User: The target is a bacterial phosphoribosylformylglycinamidine synthase, possibly just one domain: MQWKIEIGYKQNATDSMGEGIKKDIEDLNISGVEYVKTMQLYILEGELTEEDLENICLNLLTDSVTQYYEYKGTDHHKDDLGAWMIEVLYKHGVTDAVGDSTAKGIKDLGINKPVSAKTGKRIIIKGQLSENEIELICRRLLANEVIQNYTIKKISAI

The starting design is a 65-residue minibinder: SRDERREDLFVLGDYVPQAEQSLRTGRVTRATVLIVRDLAEFFADDGAVADQLRRLAERLERALQ

The predicted pose of the binder on its target:
Amino acid sequence: MQWKIEIGYKQNATDSMGEGIKKDIEDLNISGVEYVKTMQLYILEGELTEEDLENICLNLLTDSVTQYYEYKGTDHHKDDLGAWMIEVLYKHGVTDAVGDSTAKGIKDLGINKPVSAKTGKRIIIKGQLSENEIELICRRLLANEVIQNYTIKKISAI
Amino acid sequence: SRDERREDLFVLGDYVPQAEQSLRTGRVTRATVLIVRDLAEFFADDGAVADQLRRLAERLERALQ
């Protein structure tokens, strides 16, 4: 059984990674970015209950004052219509040290089930950007293609 | 493997800024502390990187309260 946990910053909190990416894009002489938002992704494999997932999210993975989490597939990107969505994950067979630490943290909560964890990031870029510009951003700023894969989608209403 | 470890240095660019943001807000998660400590062990062969990560982990641990 697999769970995809998505963690983002609330509107009243600063997304410093997003702000840094926006600045880095501008340093590539790419203009037209309105905003950049980031999310942490945790992909858990194991026989976890919703009670386990609430415990993991609240007591291990998130700061409930500045962040929100989601694992039931609720779409939190309705205000991002027309933005580019990039997800970056490690390639199959590549060691995910952050994921391994996460699995240890889950055990430390008293959840003594076999669990593996993979991690990644989601980047939302709103702006007047061509596909070529988005590809350049991914290759230069967001992913190391030796060890990571990325996907690019445009957020649409349908 | 040692080859994968060298490529894993890019994880620092993803995780260290997030950890530093949590220090600025004073709101540190248990995962952040654990991850940074384990990364310091993972990169132990690079003394400069490991020392930076250990110092960051200590700051994070103090802020976790």

Where does it sit?

Advisor: The binder's first helix lies by target Val98, Lys121 and the loop around Ile147. Its following loop meets target Leu61 to Val65, and its second helix runs past target Leu60, Ser101 and Lys104. All structures and binding outcomes here are predicted by computation, not measured.

User: Call the best design so far the parent. Is a mutant with Ala31Leu and Arg55Asp predicted to bind more strongly or more weakly?

Advisor: Far more strongly, in the prediction, and it becomes the parent. Binder Ala31, early in the second helix, touches target Leu60 and Leu61. Leucine keeps the backbone hydrogen bond to Leu60 and reaches target Tyr42, Ser101 and Thr102 as the binder shifts. Position 55, in the third helix, has no steady contact either way. Better hydrophobic filling at 31 is the likelier cause, though the changes come together.

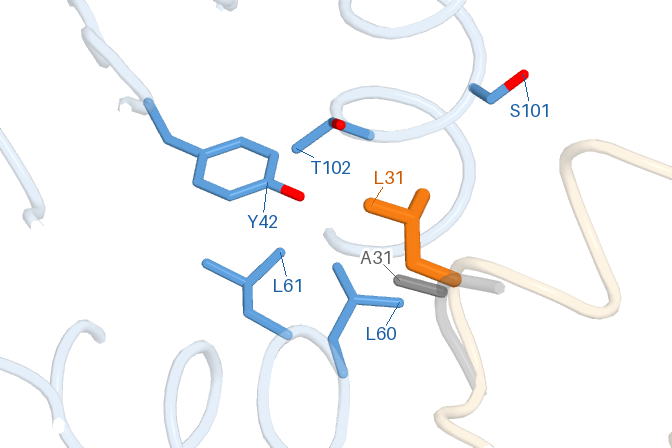
Ala31Leu by target Tyr42, Leu60 and Thr102, with the old side chain gray, the new one orange and target residues blue. Here and below, any dashes link polar atoms that lie close in one sampled model; some don't hold up in repeat predictions, and the text doesn't count them.

User: What happens to predicted affinity with Phe10Leu and Thr29Val?

Advisor: Predicted affinity rises, and both carry forward. In the first helix, the parent's Phe10 has no steady contact, whereas leucine meets target Asn144, Ile147 and Gln148. In the loop, Val29 rests against target Leu61, Thr62 and Asp63 as threonine does, with a methyl replacing the hydroxyl. Either change could be improving the nonpolar fit.

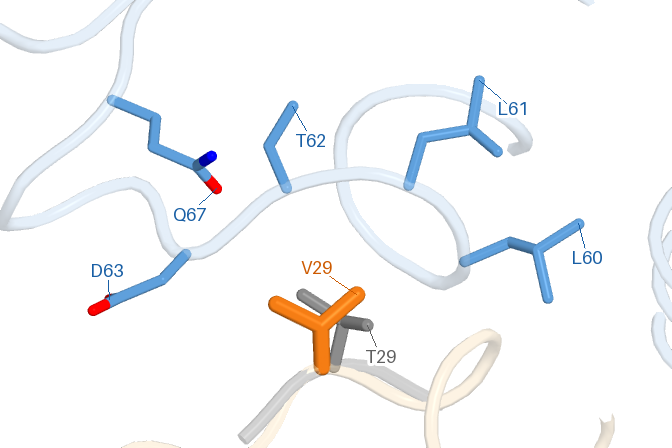
Thr29Val beside target Leu61, Thr62 and Asp63.

User: Would you expect Ile35Val to improve, impair or maintain binding?

Advisor: It likely maintains binding, so the parent stays. Either residue at this second-helix position touches target Val98, suggesting that isoleucine's extra carbon adds little.

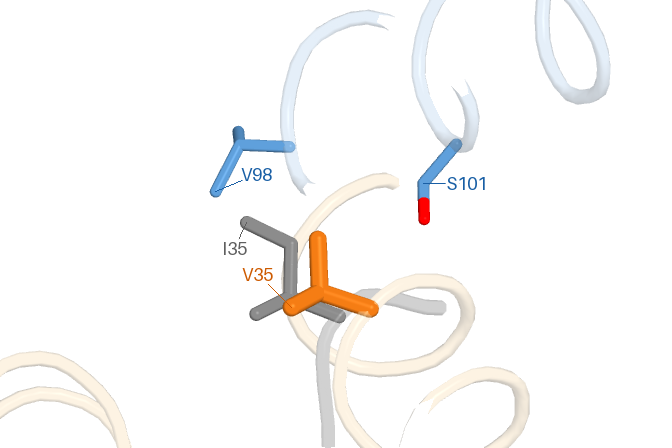
Ile35Val near target Val98 and Ser101.

User: Do Asp3Asn and Arg27Leu make a stronger binder or a weaker one?

Advisor: A much weaker one is predicted, so both are dropped. Binder Arg27, in the loop, forms a salt bridge with target Asp63 and touches Val65. Leucine retains only an uncharged contact with Asp63. In the first helix, Asn3 loses aspartate's contact with target Ile147, and the binder shifts. Removing a positive charge beside an acid may hurt, but neither change is isolated.

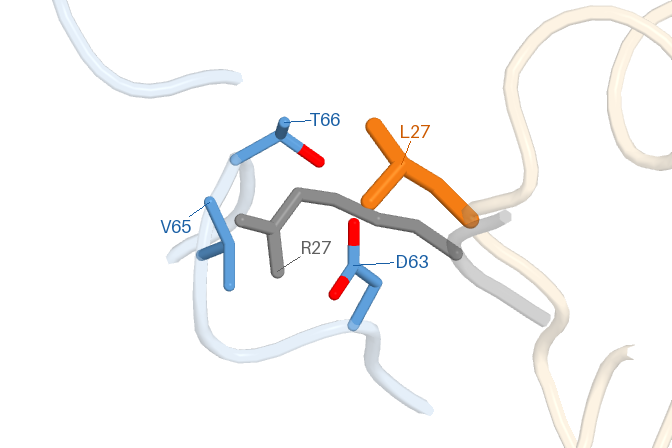
Arg27Leu near target Asp63 and Val65.

User: How does predicted affinity respond to Arg30Tyr with Leu31Asn?

Advisor: Predicted affinity falls steeply, and the parent stands. At the start of the second helix, Tyr30 keeps arginine's contact with target Leu60 and adds a hydrogen bond to target Asp108. Asn31 gains one to target Thr102 but loses leucine's contacts with Tyr42 and Ser101. Burying a polar amide may cost more than these bonds repay, though Tyr30 could share the blame.

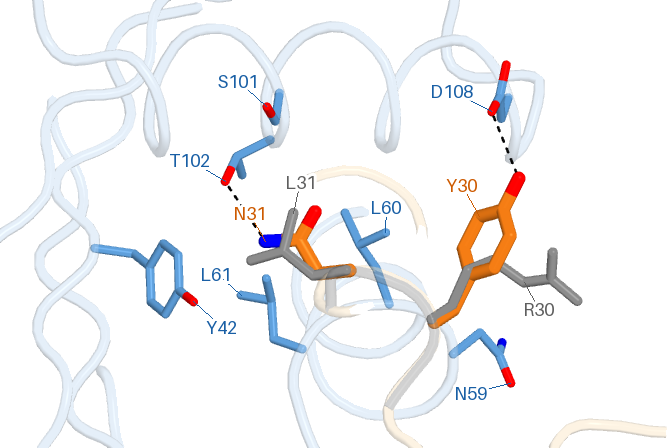
Leu31Asn and Arg30Tyr among target Tyr42, Leu60, Thr102 and Asp108.

User: Estimate the effect of Asp14Asn and Val29Pro on binding.

Advisor: They likely impair it severely, and neither is kept. Binder Asp14, in the first helix, forms a salt bridge with target Lys121, while neutral asparagine only grazes target Met17. Pro29 keeps valine's contacts, but the binder shifts. The lost charge pair is a plausible cause, as is proline's constraint on the loop.

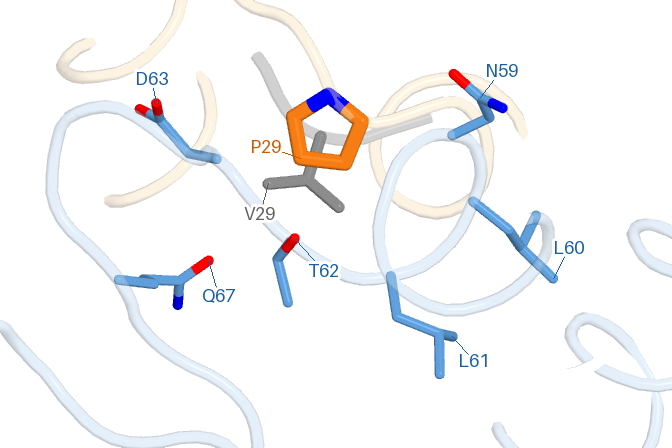
Val29Pro beside target Leu61, Thr62 and Asp63.

User: Is the Leu34Tyr mutant stronger or weaker than the parent?

Advisor: It is predicted to be stronger and becomes the parent. From the second helix, Leu34 only brushes target Leu60, Ser101, Gly105 and Asp108. Tyrosine settles against these and Lys104, and hydrogen bonds to Asp108. Glycine has no side chain, so Gly105 probably leaves room that a broad ring fills better.

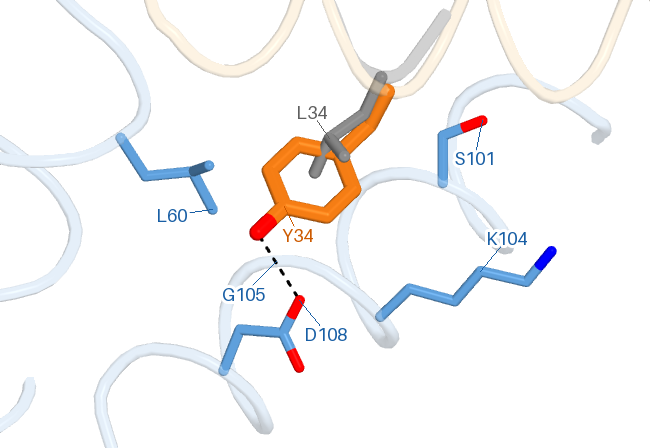
Leu34Tyr by target Leu60, Ser101, Lys104, Gly105 and Asp108.

User: Describe the predicted affinity after Glu7Lys and Leu31Tyr.

Advisor: Predicted affinity drops sharply, so both are discarded. The parent's Glu7, in the first helix, lies against target Tyr90, Asp96, Ala97 and Ile147, and its Leu31 sits among target Tyr42, Leu60 and Thr102. The mutant has no reliable placement, so its contacts cannot be read. Tyrosine may be too bulky at 31, but Lys7 cannot be cleared.

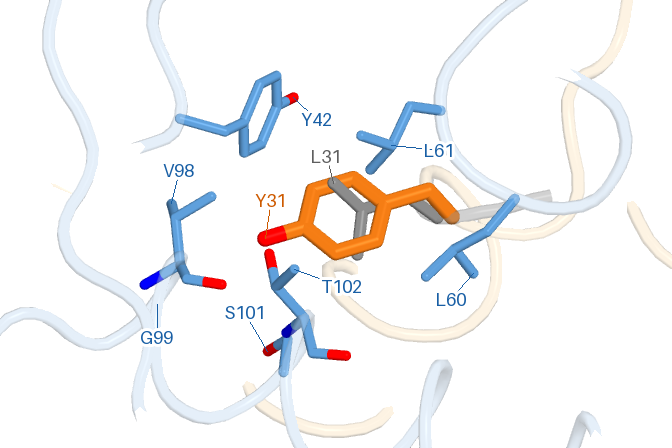
Leu31Tyr, with the mutant laid onto the parent's pose, near target Tyr42, Leu60 and Thr102.

User: Should Gln18Glu improve, impair or maintain binding?

Advisor: It likely impairs binding and is dropped. Binder Gln18, in the first helix, skims target Met17 and Gln40, and glutamate skims only Gln40. Farther off, binder Asp3 and Arg6 lose hold of target Ile147. The added charge may disturb the helix's seating, but the local contacts explain little.

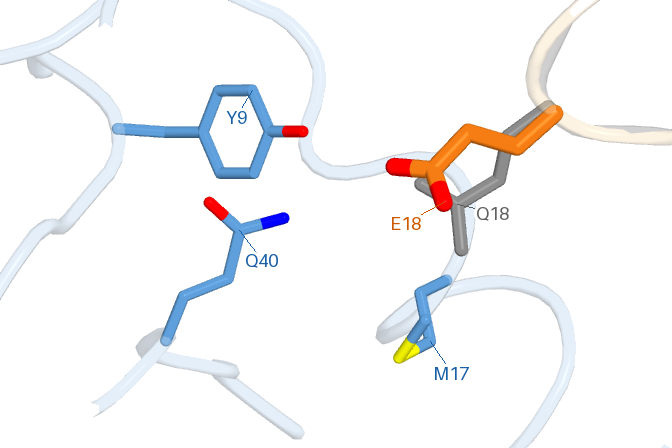
Gln18Glu near target Met17 and Gln40.

User: With Arg30His and Ile35Trp, is the binder stronger or weaker?

Advisor: Far weaker, as modelled, and the parent remains. Its Arg30 rests on target Leu60 and its Ile35 on target Val98, but the mutant finds no dependable binding position. Since the smaller valine is tolerated at 35, tryptophan may overcrowd that spot, although His30 could also contribute.

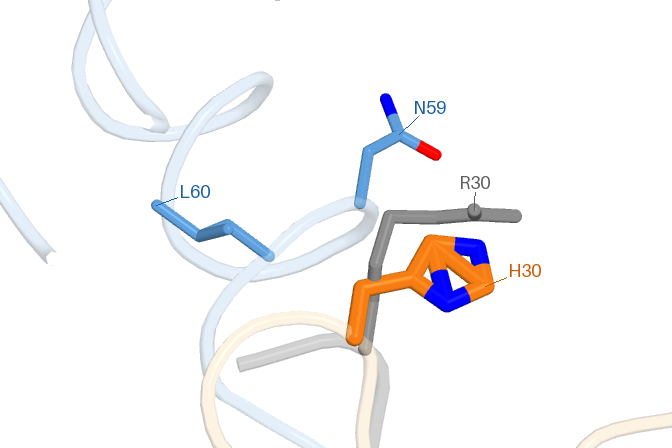
Arg30His near target Asn59 and Leu60.

User: Where does predicted affinity go with Glu7Tyr and Arg27Leu?

Advisor: Predicted affinity falls a long way, and neither is kept. Binder Tyr7 touches target Val146 and Ile147, giving up glutamate's contact with Tyr90 and its hydrogen bond to the Ala97 backbone. Leu27 touches target Asp63 and Val65, as arginine does in this parent, where the salt bridge is absent. The lost anchoring at 7 may matter, though both Leu27 mutants fare badly, which casts suspicion there too.

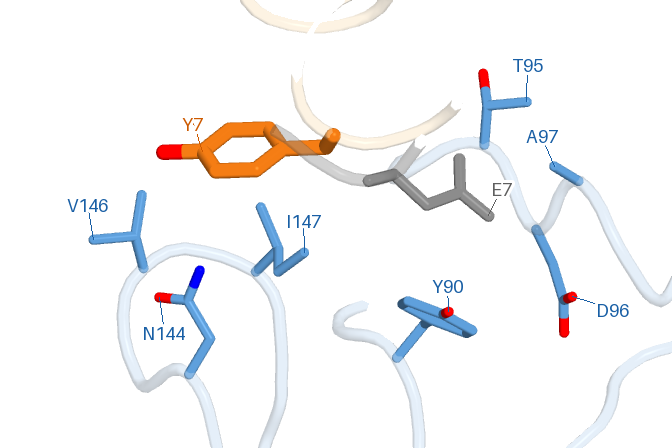
Glu7Tyr among target Tyr90, Ala97, Val146 and Ile147.

User: What is your estimate for Glu4Leu with Gln18Glu?

Advisor: The pair likely impairs binding, so the parent is unchanged. In the first helix, Glu4 only grazes target Thr95, and neither Leu4 nor Glu18 makes a steady contact. Gln18Glu alone gives a similar predicted loss, so it may account for this one.

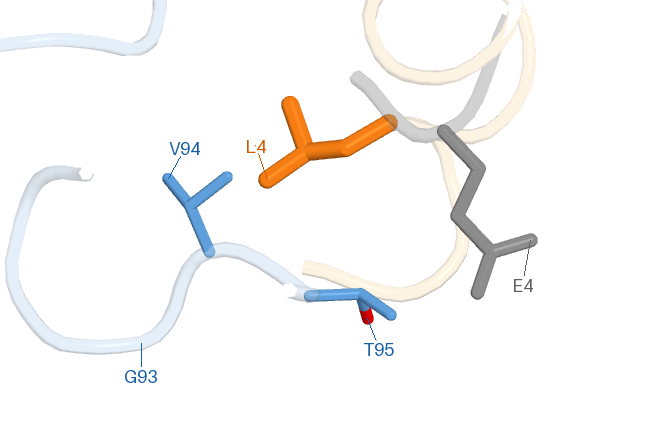
Glu4Leu near target Val94 and Thr95.

User: Does Leu10Ile give a stronger binder or a weaker one?

Advisor: Neither; it is predicted to bind about equally, and leucine stays. The parent's Leu10 touches target Gln148, while isoleucine touches Ile147 instead. This patch seems to accept either branching of a medium-sized aliphatic side chain.

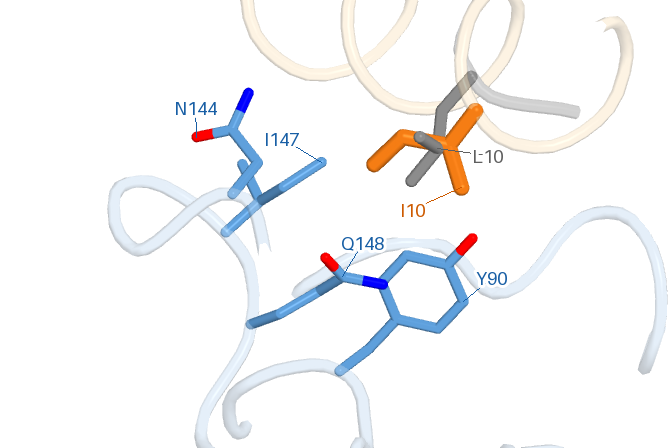
Leu10Ile by target Ile147 and Gln148.

User: What does Glu41Gly do to predicted affinity?

Advisor: Predicted affinity holds steady, and the change is not adopted. Binder Glu41, in the second helix, only just reaches target Lys104, and glycine has no steady contact. Despite the opposite charges, that glancing encounter apparently contributes little.

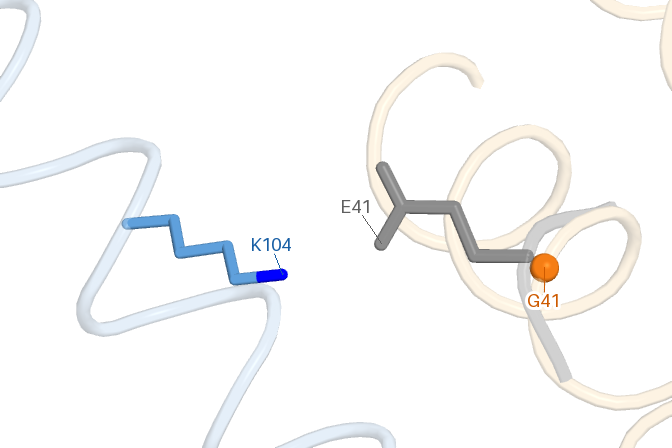
Glu41Gly near target Lys104.

User: Are Arg6Val and Glu7Arg likely to improve, impair or maintain binding?

Advisor: They likely improve it, giving a new parent. In the first helix, Val6 keeps arginine's contact with target Ile147 but not Val146. Glu7 sits close to the like charge of target Asp96. Arg7 removes that repulsion, still lies against target Tyr90, Ala97 and Ile147, and hydrogen bonds to the backbone of Thr95 rather than Ala97. Charge relief may help, but Val6 comes with it, and the poor Lys7 and Tyr7 mutants show that removing the acid is no guarantee.

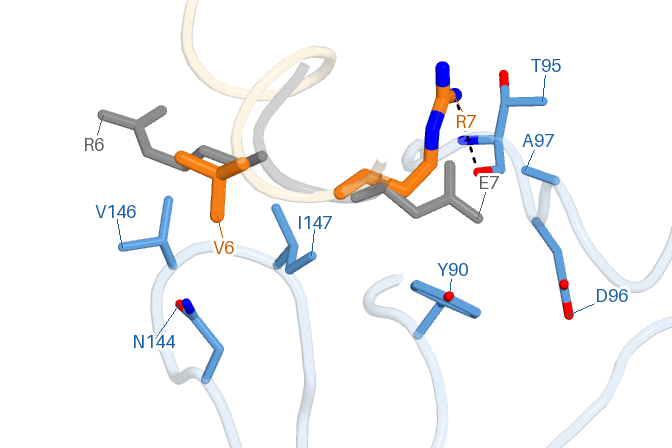
Glu7Arg and Arg6Val near target Tyr90, Thr95, Asp96 and Ile147.

User: Is a mutant with Asp3Lys and Tyr34Phe stronger or weaker?

Advisor: Neither; predicted binding is about the same, so the parent is retained. Binder Lys3 rests on target Ile147, which aspartate only brushes. Phe34 keeps tyrosine's packing without the hydrogen bond to target Asp108. The ring probably matters more than the hydroxyl, unless Lys3 or a new bond from binder Arg30 to the target Asn59 backbone offsets a loss.

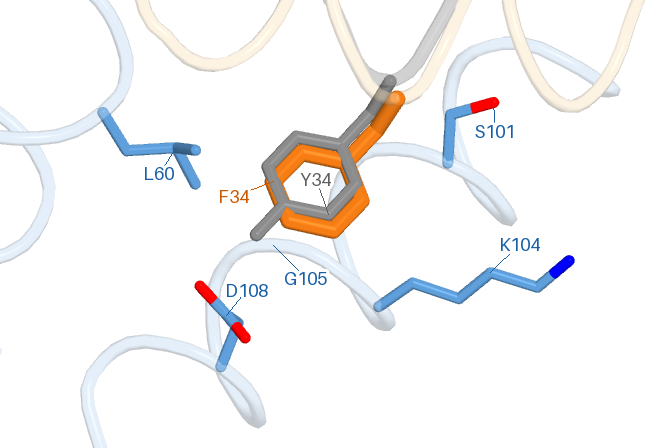
Tyr34Phe by target Leu60, Gly105 and Asp108.

User: Which design is best overall?

Advisor: The one carrying Arg6Val, Glu7Arg, Phe10Leu, Thr29Val, Ala31Leu, Leu34Tyr and Arg55Asp. It has a confidently modelled interface and is predicted to bind far better than the start.

Its sequence is: SRDERVRDLLVLGDYVPQAEQSLRTGRVVRLTVYIVRDLAEFFADDGAVADQLRDLAERLERALQ

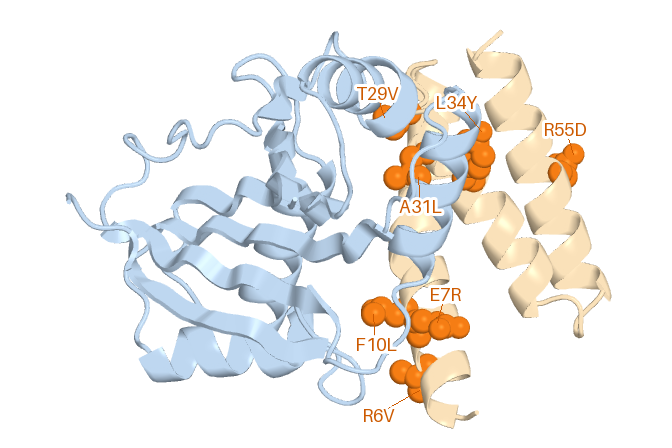
The final complex, with the target pale blue, the binder pale orange and side chains that differ from the start as orange spheres.

User: So what does this target want from a binder?

Advisor: The predictions favor well-fitted hydrophobic packing around target Leu60. That means leucine at binder position 31, an aromatic ring at 34 over target Gly105, valine at 29 against target Leu61, and isoleucine or valine at 35 on target Val98. In the first helix, they favor Val6 and leucine or isoleucine at 10 by target Ile147, with Arg7 reaching the target Thr95 backbone.

Around that core, the best design keeps salt bridges from binder Asp14 to target Lys121 and binder Asp38 to target Lys104, along with Arg27 by target Asp63 and Arg30 on target Leu60.

The predictions argue against glutamate at binder position 18. Less certainly, since these come from paired changes, they argue against asparagine or tyrosine at 31, tryptophan at 35, tyrosine at 7, proline at 29, and removing the charge at 14 or 27.